The target was the halobacterial output domain-containing protein from Natrarchaeobius.

Target sequence: MGPGESTTVTIVQEISDRDGVRPTDLEPPLYEVVDTEALDALFRSSGDDTDTATVRLEFTYRGYTVSVTGPQEVEIEPTRRSAESSSD

Starting nanobody, numbered sequentially along the chain: EVQLVESGGGLVQPGGSLRLSCAASGSTFSKIIKAWYRQAPGKGRELVAGIFRGGPTFYADSVKGRFTISRDNAKNTLYLQMNSLRPEDTAVYYCAFGSLDNHDFYNPAYWGQGTLVTVSS

A model of the two together, with the target as the first chain:
Amino acid sequence: MGPGESTTVTIVQEISDRDGVRPTDLEPPLYEVVDTEALDALFRSSGDDTDTATVRLEFTYRGYTVSVTGPQEVEIEPTRRSAESSSD
Amino acid sequence: EVQLVESGGGLVQPGGSLRLSCAASGSTFSKIIKAWYRQAPGKGRELVAGIFRGGPTFYADSVKGRFTISRDNAKNTLYLQMNSLRPEDTAVYYCAFGSLDNHDFYNPAYWGQGTLVTVSS
């Protein structure tokens, strides 16, 4: 429905929500971890294709494993390890 | 004036492995997007795997878990390790690079000549 929310915006919004900070306060900024222009271009809309070859990008950002398979198909999970950063 | 030369293709049985190399000339290797494409007989060229200039990598679902893209910035060389090969992986494989102004994996600026991989018993 939305008029073109980019993959970059989706990632930033999802992680800022999970971390309880504003998108502009994320450190490091997403563009220091991944080339956000290339990211958005890779997953630009392909909704016209019924037989789309799907690519999957995975990277780590702020302790999350971010998996992207489409413009609005972003999965974010804590990176698997002993993640006790939130303890006391 | 970037020149790309692939090597490592050949004939292999199903389940086998091959490692492709793409030697690049030029001074921008570490600063540009890099990818492997393939083109099977009678098909269009399809994106197989890519690596962002900062390091993140991606793969087509058809090769995820079997292929690994990597790079050596000191040697200006891009690699594709292909394991558990299947007959449907038969194709000419191309390396492809962006430029400092072109970060679009679907419209690369430079292409190699291709290296043939045949997976057949």

All the structures and binding outcomes that follow were computed, not measured.

## Trial 1: G54L

We began in the binder's CDR2 with G54L, at a glycine that had no steady contact with the target. The complex with this variant was predicted to be tighter than the starting one. Leu54 lay against the target's Val33, Val34 and Asp35, although the binder's His103 lost its hydrogen bond to Asp35. Covering the valines with a nonpolar side chain probably outweighed that loss. This became our template, the design on which further replacements were made.

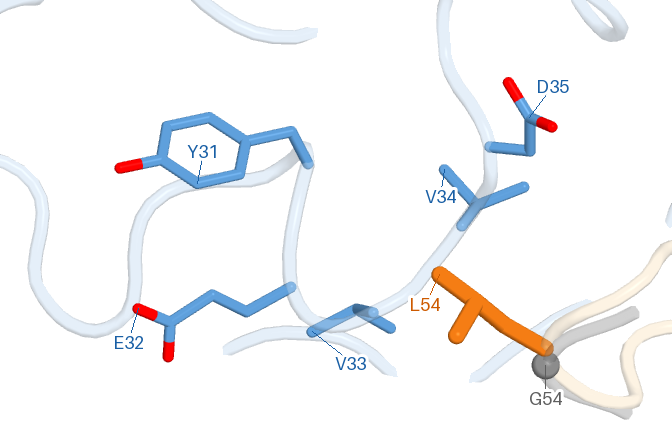
G54L near target Val33, Val34 and Asp35, with the old side chain gray, the new one orange and target residues blue. Only one of the repeated predictions is pictured each time, with dashes for its possible hydrogen bonds; the description keeps to bonds found in a majority of the models.

## Trial 2: H103R and Y106R

In CDR3, H103R and Y106R replaced residues that rested on the target's helical Ala38 and Leu42, respectively. Compared with the template, the pair was predicted to enhance affinity. Arg103 formed salt bridges with the target's Asp35 and Glu37, while Arg106 kept the Leu42 contact and hydrogen-bonded to its backbone. Long, positive side chains plausibly suited these acidic groups and backbone oxygen, though their contributions could not be separated. Both entered the template.

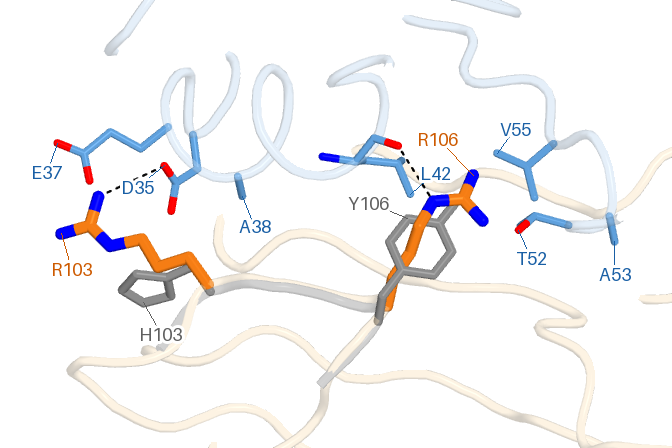
H103R and Y106R with target Asp35, Glu37, Ala38 and Leu42.

## Trial 3: F52Y and R103Y

F52Y altered a CDR2 ring nestled among the target's Val34, Ala38, Leu39, Leu42 and Leu57, and R103Y replaced the partner of Asp35 and Glu37. With these, the binder was expected to bind far less avidly. No reliable binding arrangement emerged. A hydroxyl in a greasy pocket and the loss of a positive charge were both plausible causes. We kept the template.

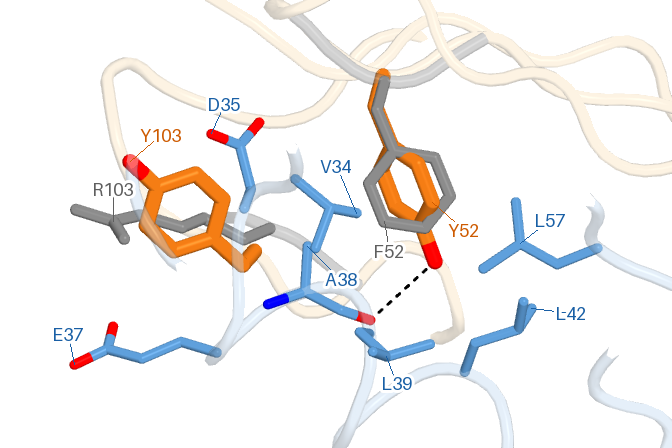
F52Y and R103Y with target Val34, Asp35, Glu37, Leu39 and Leu57.

## Trial 4: R103K and F105Y

R103K revisited the arginine paired with the target's Asp35 and Glu37, while F105Y changed a CDR3 ring lying on Leu42. Our calculations indicated that they disfavored complex formation, so neither was retained. Lys103 preserved the salt bridges, but Tyr105 only grazed the target's Ala38 and Leu42, and the binder's Arg106 no longer nestled against Leu42. Poorer coverage of that leucine may have been the cost.

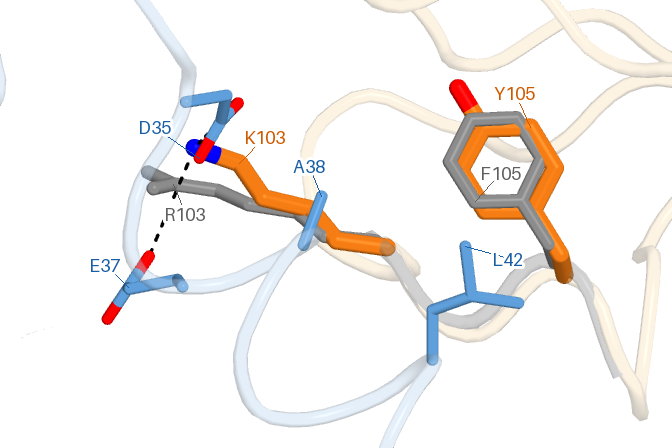
R103K and F105Y with target Asp35, Glu37, Ala38 and Leu42.

## Trial 5: P56W, T57F and D104E

P56W replaced a CDR2 proline seated against the target's Val34 and Phe59. With it came T57F, at a residue brushing the target strand from Arg56 to Glu58, and D104E, at one skimming Ala41 and Arg44. The modelled complex was far weaker than the template's, and we set it aside. The variant could not be placed with confidence; the large rings may have crowded the interface.

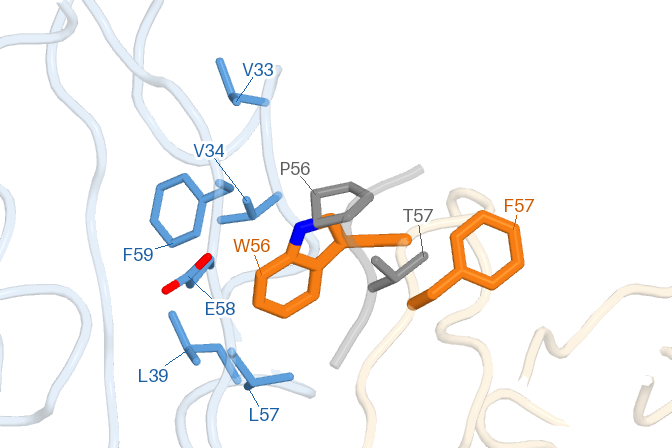
P56W and T57F with target Val34, Leu57, Glu58 and Phe59.

## Trial 6: I32Y, R53S and T57I

I32Y changed a CDR1 residue with no steady target contact. R53S replaced a CDR2 arginine salt-bridged to the target's Asp35, and T57I a threonine lightly touching its strand. Together they were predicted to enhance affinity. Neither Tyr32 nor Ser53 engaged the target steadily, Ile57 remained peripheral, and the binder's Arg103 lost contact with Ala38. The contacts did not explain the gain, but all three replacements joined the template.

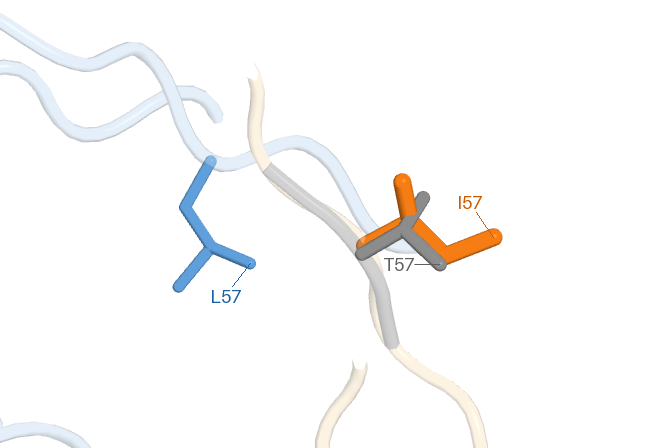
T57I beside target Leu57.

## Trial 7: I33Y, F52L and P56V

I33Y changed a CDR1 residue grazing the target's Asp35 and Ala38. F52L altered the ring in the nonpolar pocket, and P56V the proline against target Val34 and Phe59. The binder was now expected to bind less avidly. Tyr33 found no steady partner, and Val56 kept the proline's contacts and added Leu57, but Leu52 reached only Ala38 and Leu57. An underfilled pocket was one likely reason. The template stood.

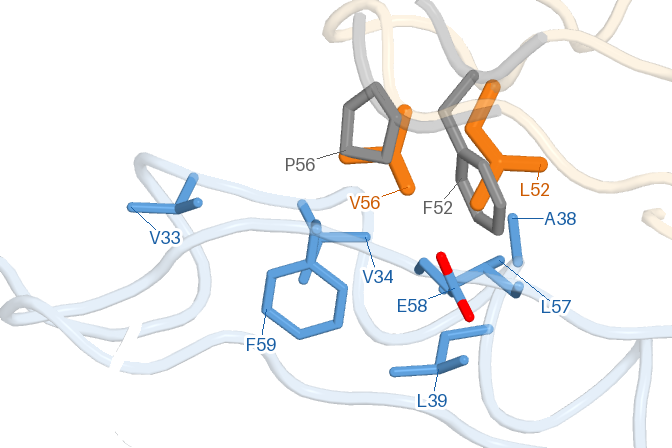
F52L and P56V with target Val34, Ala38, Leu39, Leu57 and Phe59.

## Trial 8: I57T, F58V and R103G

I57T restored threonine beside the target strand, F58V replaced a CDR2 ring on the target's Leu42, Val55 and Leu57, and R103G removed the side chain paired with Asp35 and Glu37. By our calculations, the combination disfavored binding, and it was dropped. Thr57 stayed peripheral and Val58 still reached the ring's partners, but the salt bridges vanished and the binder's Phe52 lost Leu42. Either loss could have mattered.

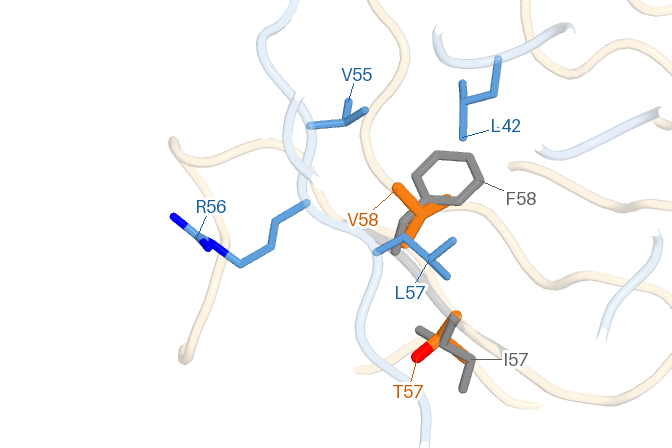
I57T and F58V with target Leu42, Val55, Arg56 and Leu57.

## Trial 9: F52I, Y59H and F105L

F52I and F105L replaced two rings that both touched the target's Leu42. Y59H changed a CDR2 residue whose backbone hydrogen-bonded to that of target Arg56. The resulting complex was predicted to be much looser than the template's. His59 kept the backbone bond, but neither Ile52 nor Leu105 held Leu42. Smaller side chains apparently left it uncovered, and a new hydrogen bond from the binder's Ser53 to Asp35 did not compensate. Nothing was carried forward.

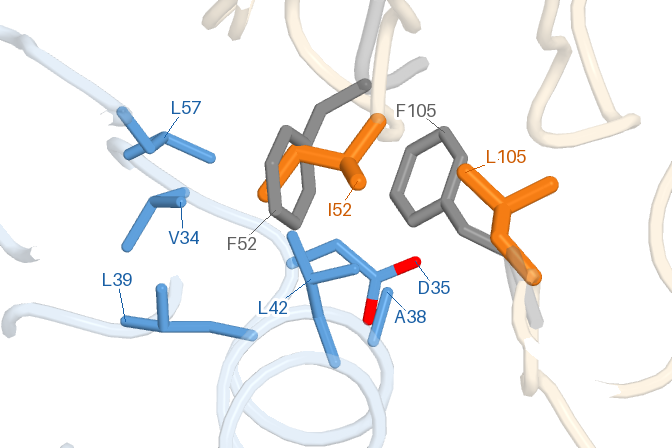
F52I and F105L with target Val34, Ala38, Leu39, Leu42 and Leu57.

## Trial 10: P56K and D104Q

P56K replaced the proline on the target's Val34 and Phe59, and D104Q an aspartate resting on its Ala41. The pair was predicted to reduce affinity sharply, leaving the template unchanged. No dependable complex was obtained. Lysine's charge may have been unwelcome on that nonpolar patch, though the glutamine could also have contributed.

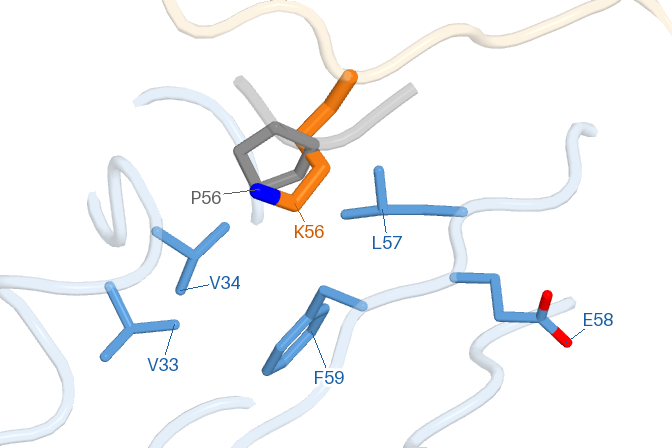
P56K with target Val34, Leu57 and Phe59.

## Trial 11: P56A, F58V and R106Y

P56A and F58V shrank binder residues lying on the target's strand residues Phe59 and Leu57, respectively. R106Y replaced the arginine bonded to the backbone of target Leu42. This variant was expected to bind far less avidly, and we passed it over. Val58 kept the ring's partners, but Ala56 lost Val34, Tyr106 lacked the hydrogen bond, and the binder's framework Leu47 left Val55. These losses probably added up.

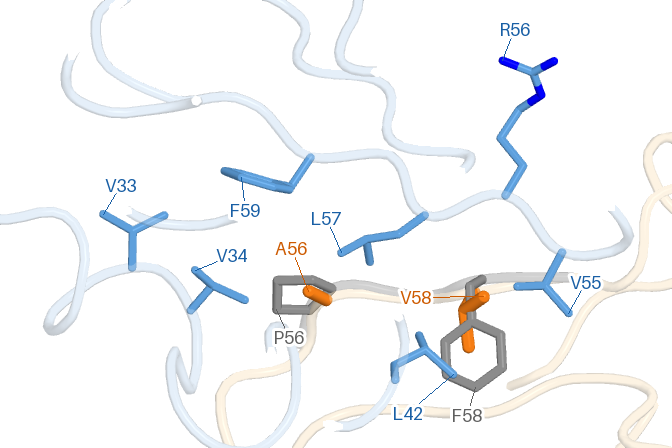
P56A and F58V with target Val34, Leu42, Val55, Leu57 and Phe59.

## Trial 12: Y59W and R103K

Y59W enlarged the residue paired with the backbone of target Arg56, and R103K replaced the arginine bridging Asp35 and Glu37. Our calculations indicated that they strongly disfavored complex formation. Trp59 kept the backbone bond and leaned on the target's Arg56 and Glu58. Lys103 lost the Glu37 salt bridge, and the binder's Arg106 loosened from Leu42. These shifts hardly explained so large a drop. The template remained.

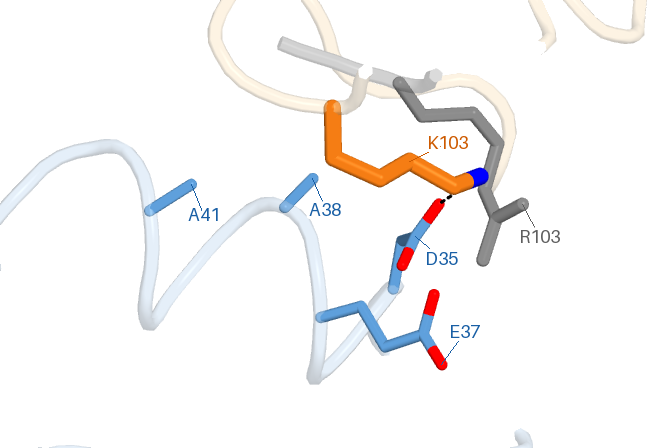
R103K with target Asp35, Glu37 and Ala38.

## Trial 13: I33M, P56V and F58Y

I33M changed the residue skimming the target's Asp35 and Ala38, P56V the proline on Val34 and Phe59, and F58Y the ring on Leu42, Val55 and Leu57. The computed complex was far weaker than the template's, so none was kept. Its geometry was too uncertain to read. An added hydroxyl among nonpolar residues was one suspect, and the missing proline another.

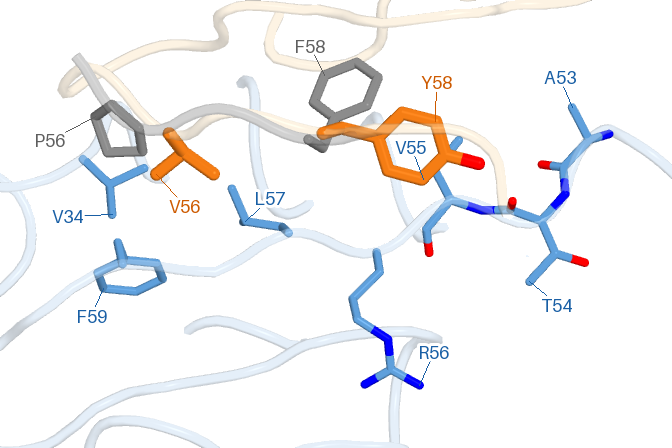
P56V and F58Y laid onto the template's pose, with target Val34, Val55, Leu57 and Phe59.

## Trial 14: I33V, P56A and F58V

I33V, P56A and F58V trimmed the same three positions, whose target partners included Ala38, Phe59 and Leu57, respectively. They were predicted to reduce affinity greatly. Val33 of the binder remained marginal and Val58 retained the ring's contacts, but Ala56 merely brushed the target's Val34, Leu57 and Phe59. Less buried nonpolar surface was a likely cause. We stayed with the template.

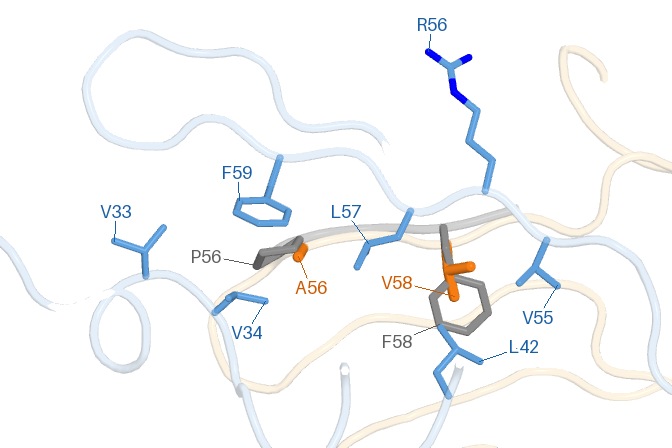
P56A and F58V with target Val34, Val55, Leu57 and Phe59.

## Trial 15: F58R

F58R alone replaced the ring resting on the target's Leu42, Val55 and Leu57. With it, the binder was expected to bind far less avidly, and it was not adopted. No convincing placement was found. Burying arginine's charge among these hydrocarbon side chains was probably too costly.

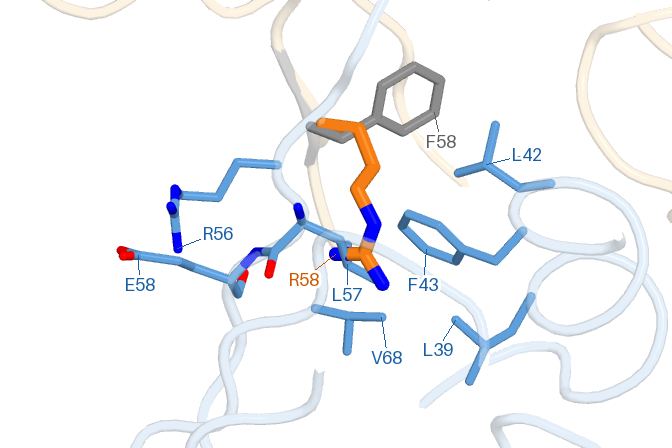
F58R laid onto the template's pose, with target Leu39, Leu42, Phe43 and Leu57.

## Trial 16: F52Y and F58E

F52Y and F58E changed the two CDR2 rings that shared the target's Leu42 and Leu57. The calculations indicated that they heavily disfavored binding, and the template stood. Again, the binder had no trustworthy position. Both replacements brought polar groups to a nonpolar surface, where shedding water would presumably go unrewarded.

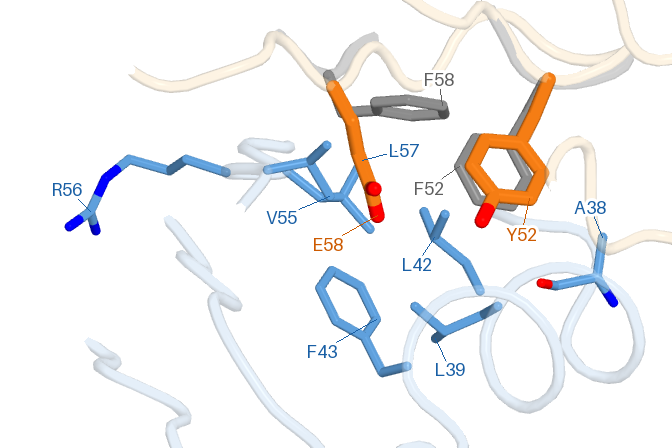
F52Y and F58E laid onto the template's pose, with target Leu39, Leu42, Val55 and Leu57.

## Trial 17: P56N

P56N alone replaced the proline against the target's Val34 and Phe59. The complex was predicted to be much less tight than the template's. Asn56 kept Val34 and hydrogen-bonded to the backbone of target Val33, but it lost Phe59, and the binder's Leu54 lost Val33. The new bond apparently could not repay the lost nonpolar contact. Proline stayed.

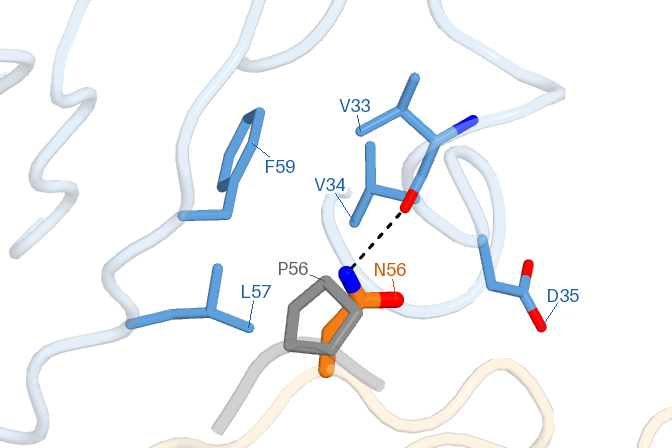
P56N with target Val33, Val34 and Phe59.

## Trial 18: P56A

P56A tested a small nonpolar residue in place of that proline on target Val34 and Phe59. It was predicted to reduce affinity markedly and was left out. Ala56 only grazed those partners and Leu57, while the binder's distant Arg106 lost its hold on Leu42. Proline's ring probably both filled this patch and stiffened the loop, helping to seat the whole binder.

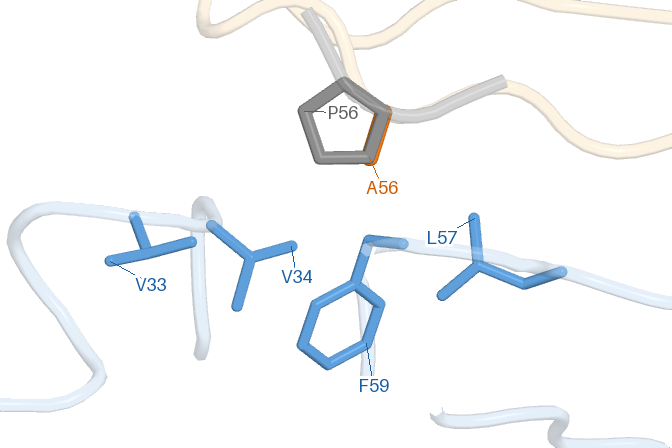
P56A with target Val33, Val34, Leu57 and Phe59.

## Trial 19: F58R and F105I

F58R and F105I replaced CDR2 and CDR3 rings that both lay on the target's Leu42. The binder was expected to bind far less avidly, and we retained the template. No credible arrangement emerged. Since F58R alone had behaved likewise, we learned little about the isoleucine.

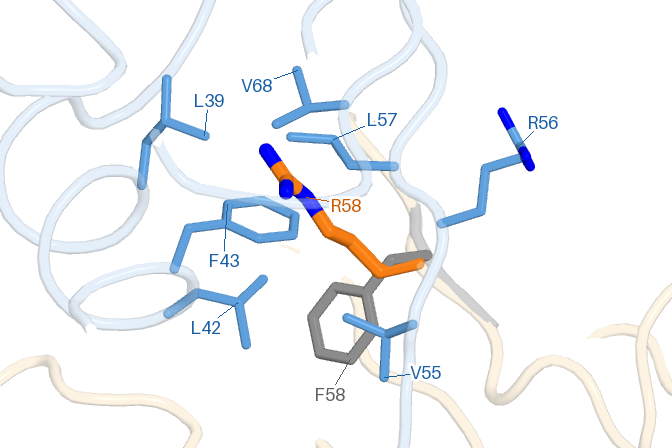
F58R laid onto the template's pose, with target Leu39, Leu42, Val55 and Leu57.

## The design and its target

The best design came from trial 6 and carried I32Y, R53S, G54L, T57I, H103R and Y106R. It had a confidently modelled interface and was predicted to bind far better than the starting nanobody.

Final sequence: EVQLVESGGGLVQPGGSLRLSCAASGSTFSKYIKAWYRQAPGKGRELVAGIFSLGPIFYADSVKGRFTISRDNAKNTLYLQMNSLRPEDTAVYYCAFGSLDNRDFRNPAYWGQGTLVTVSS

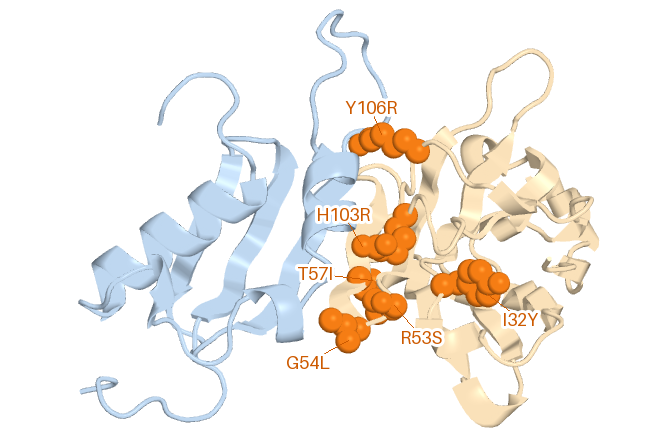
The whole final complex, with the target pale blue, the binder pale orange and side chains differing from the start as orange spheres.

The predictions favored a nonpolar core: the binder's Phe52 and Phe58 between the target's helix and strand, around Leu42 and Leu57, with Pro56 against Val34 and Phe59. Binder Leu54 extended this surface over target Val33, and Phe105 helped cover Leu42. Alongside, the backbones of binder Tyr59 and Asp61 paired with target Arg56 and Thr54.

At the edges, the predictions favored arginine at binder position 103, facing the target's Asp35 and Glu37, and at 106, reaching the backbone of Leu42, although these were introduced together. They disfavored variants with smaller, polar or charged residues at binder positions 52 and 58, and every variant lacking Pro56. The clearest things to avoid, each shown by a lone replacement, were arginine at 58 and alanine or asparagine at 56.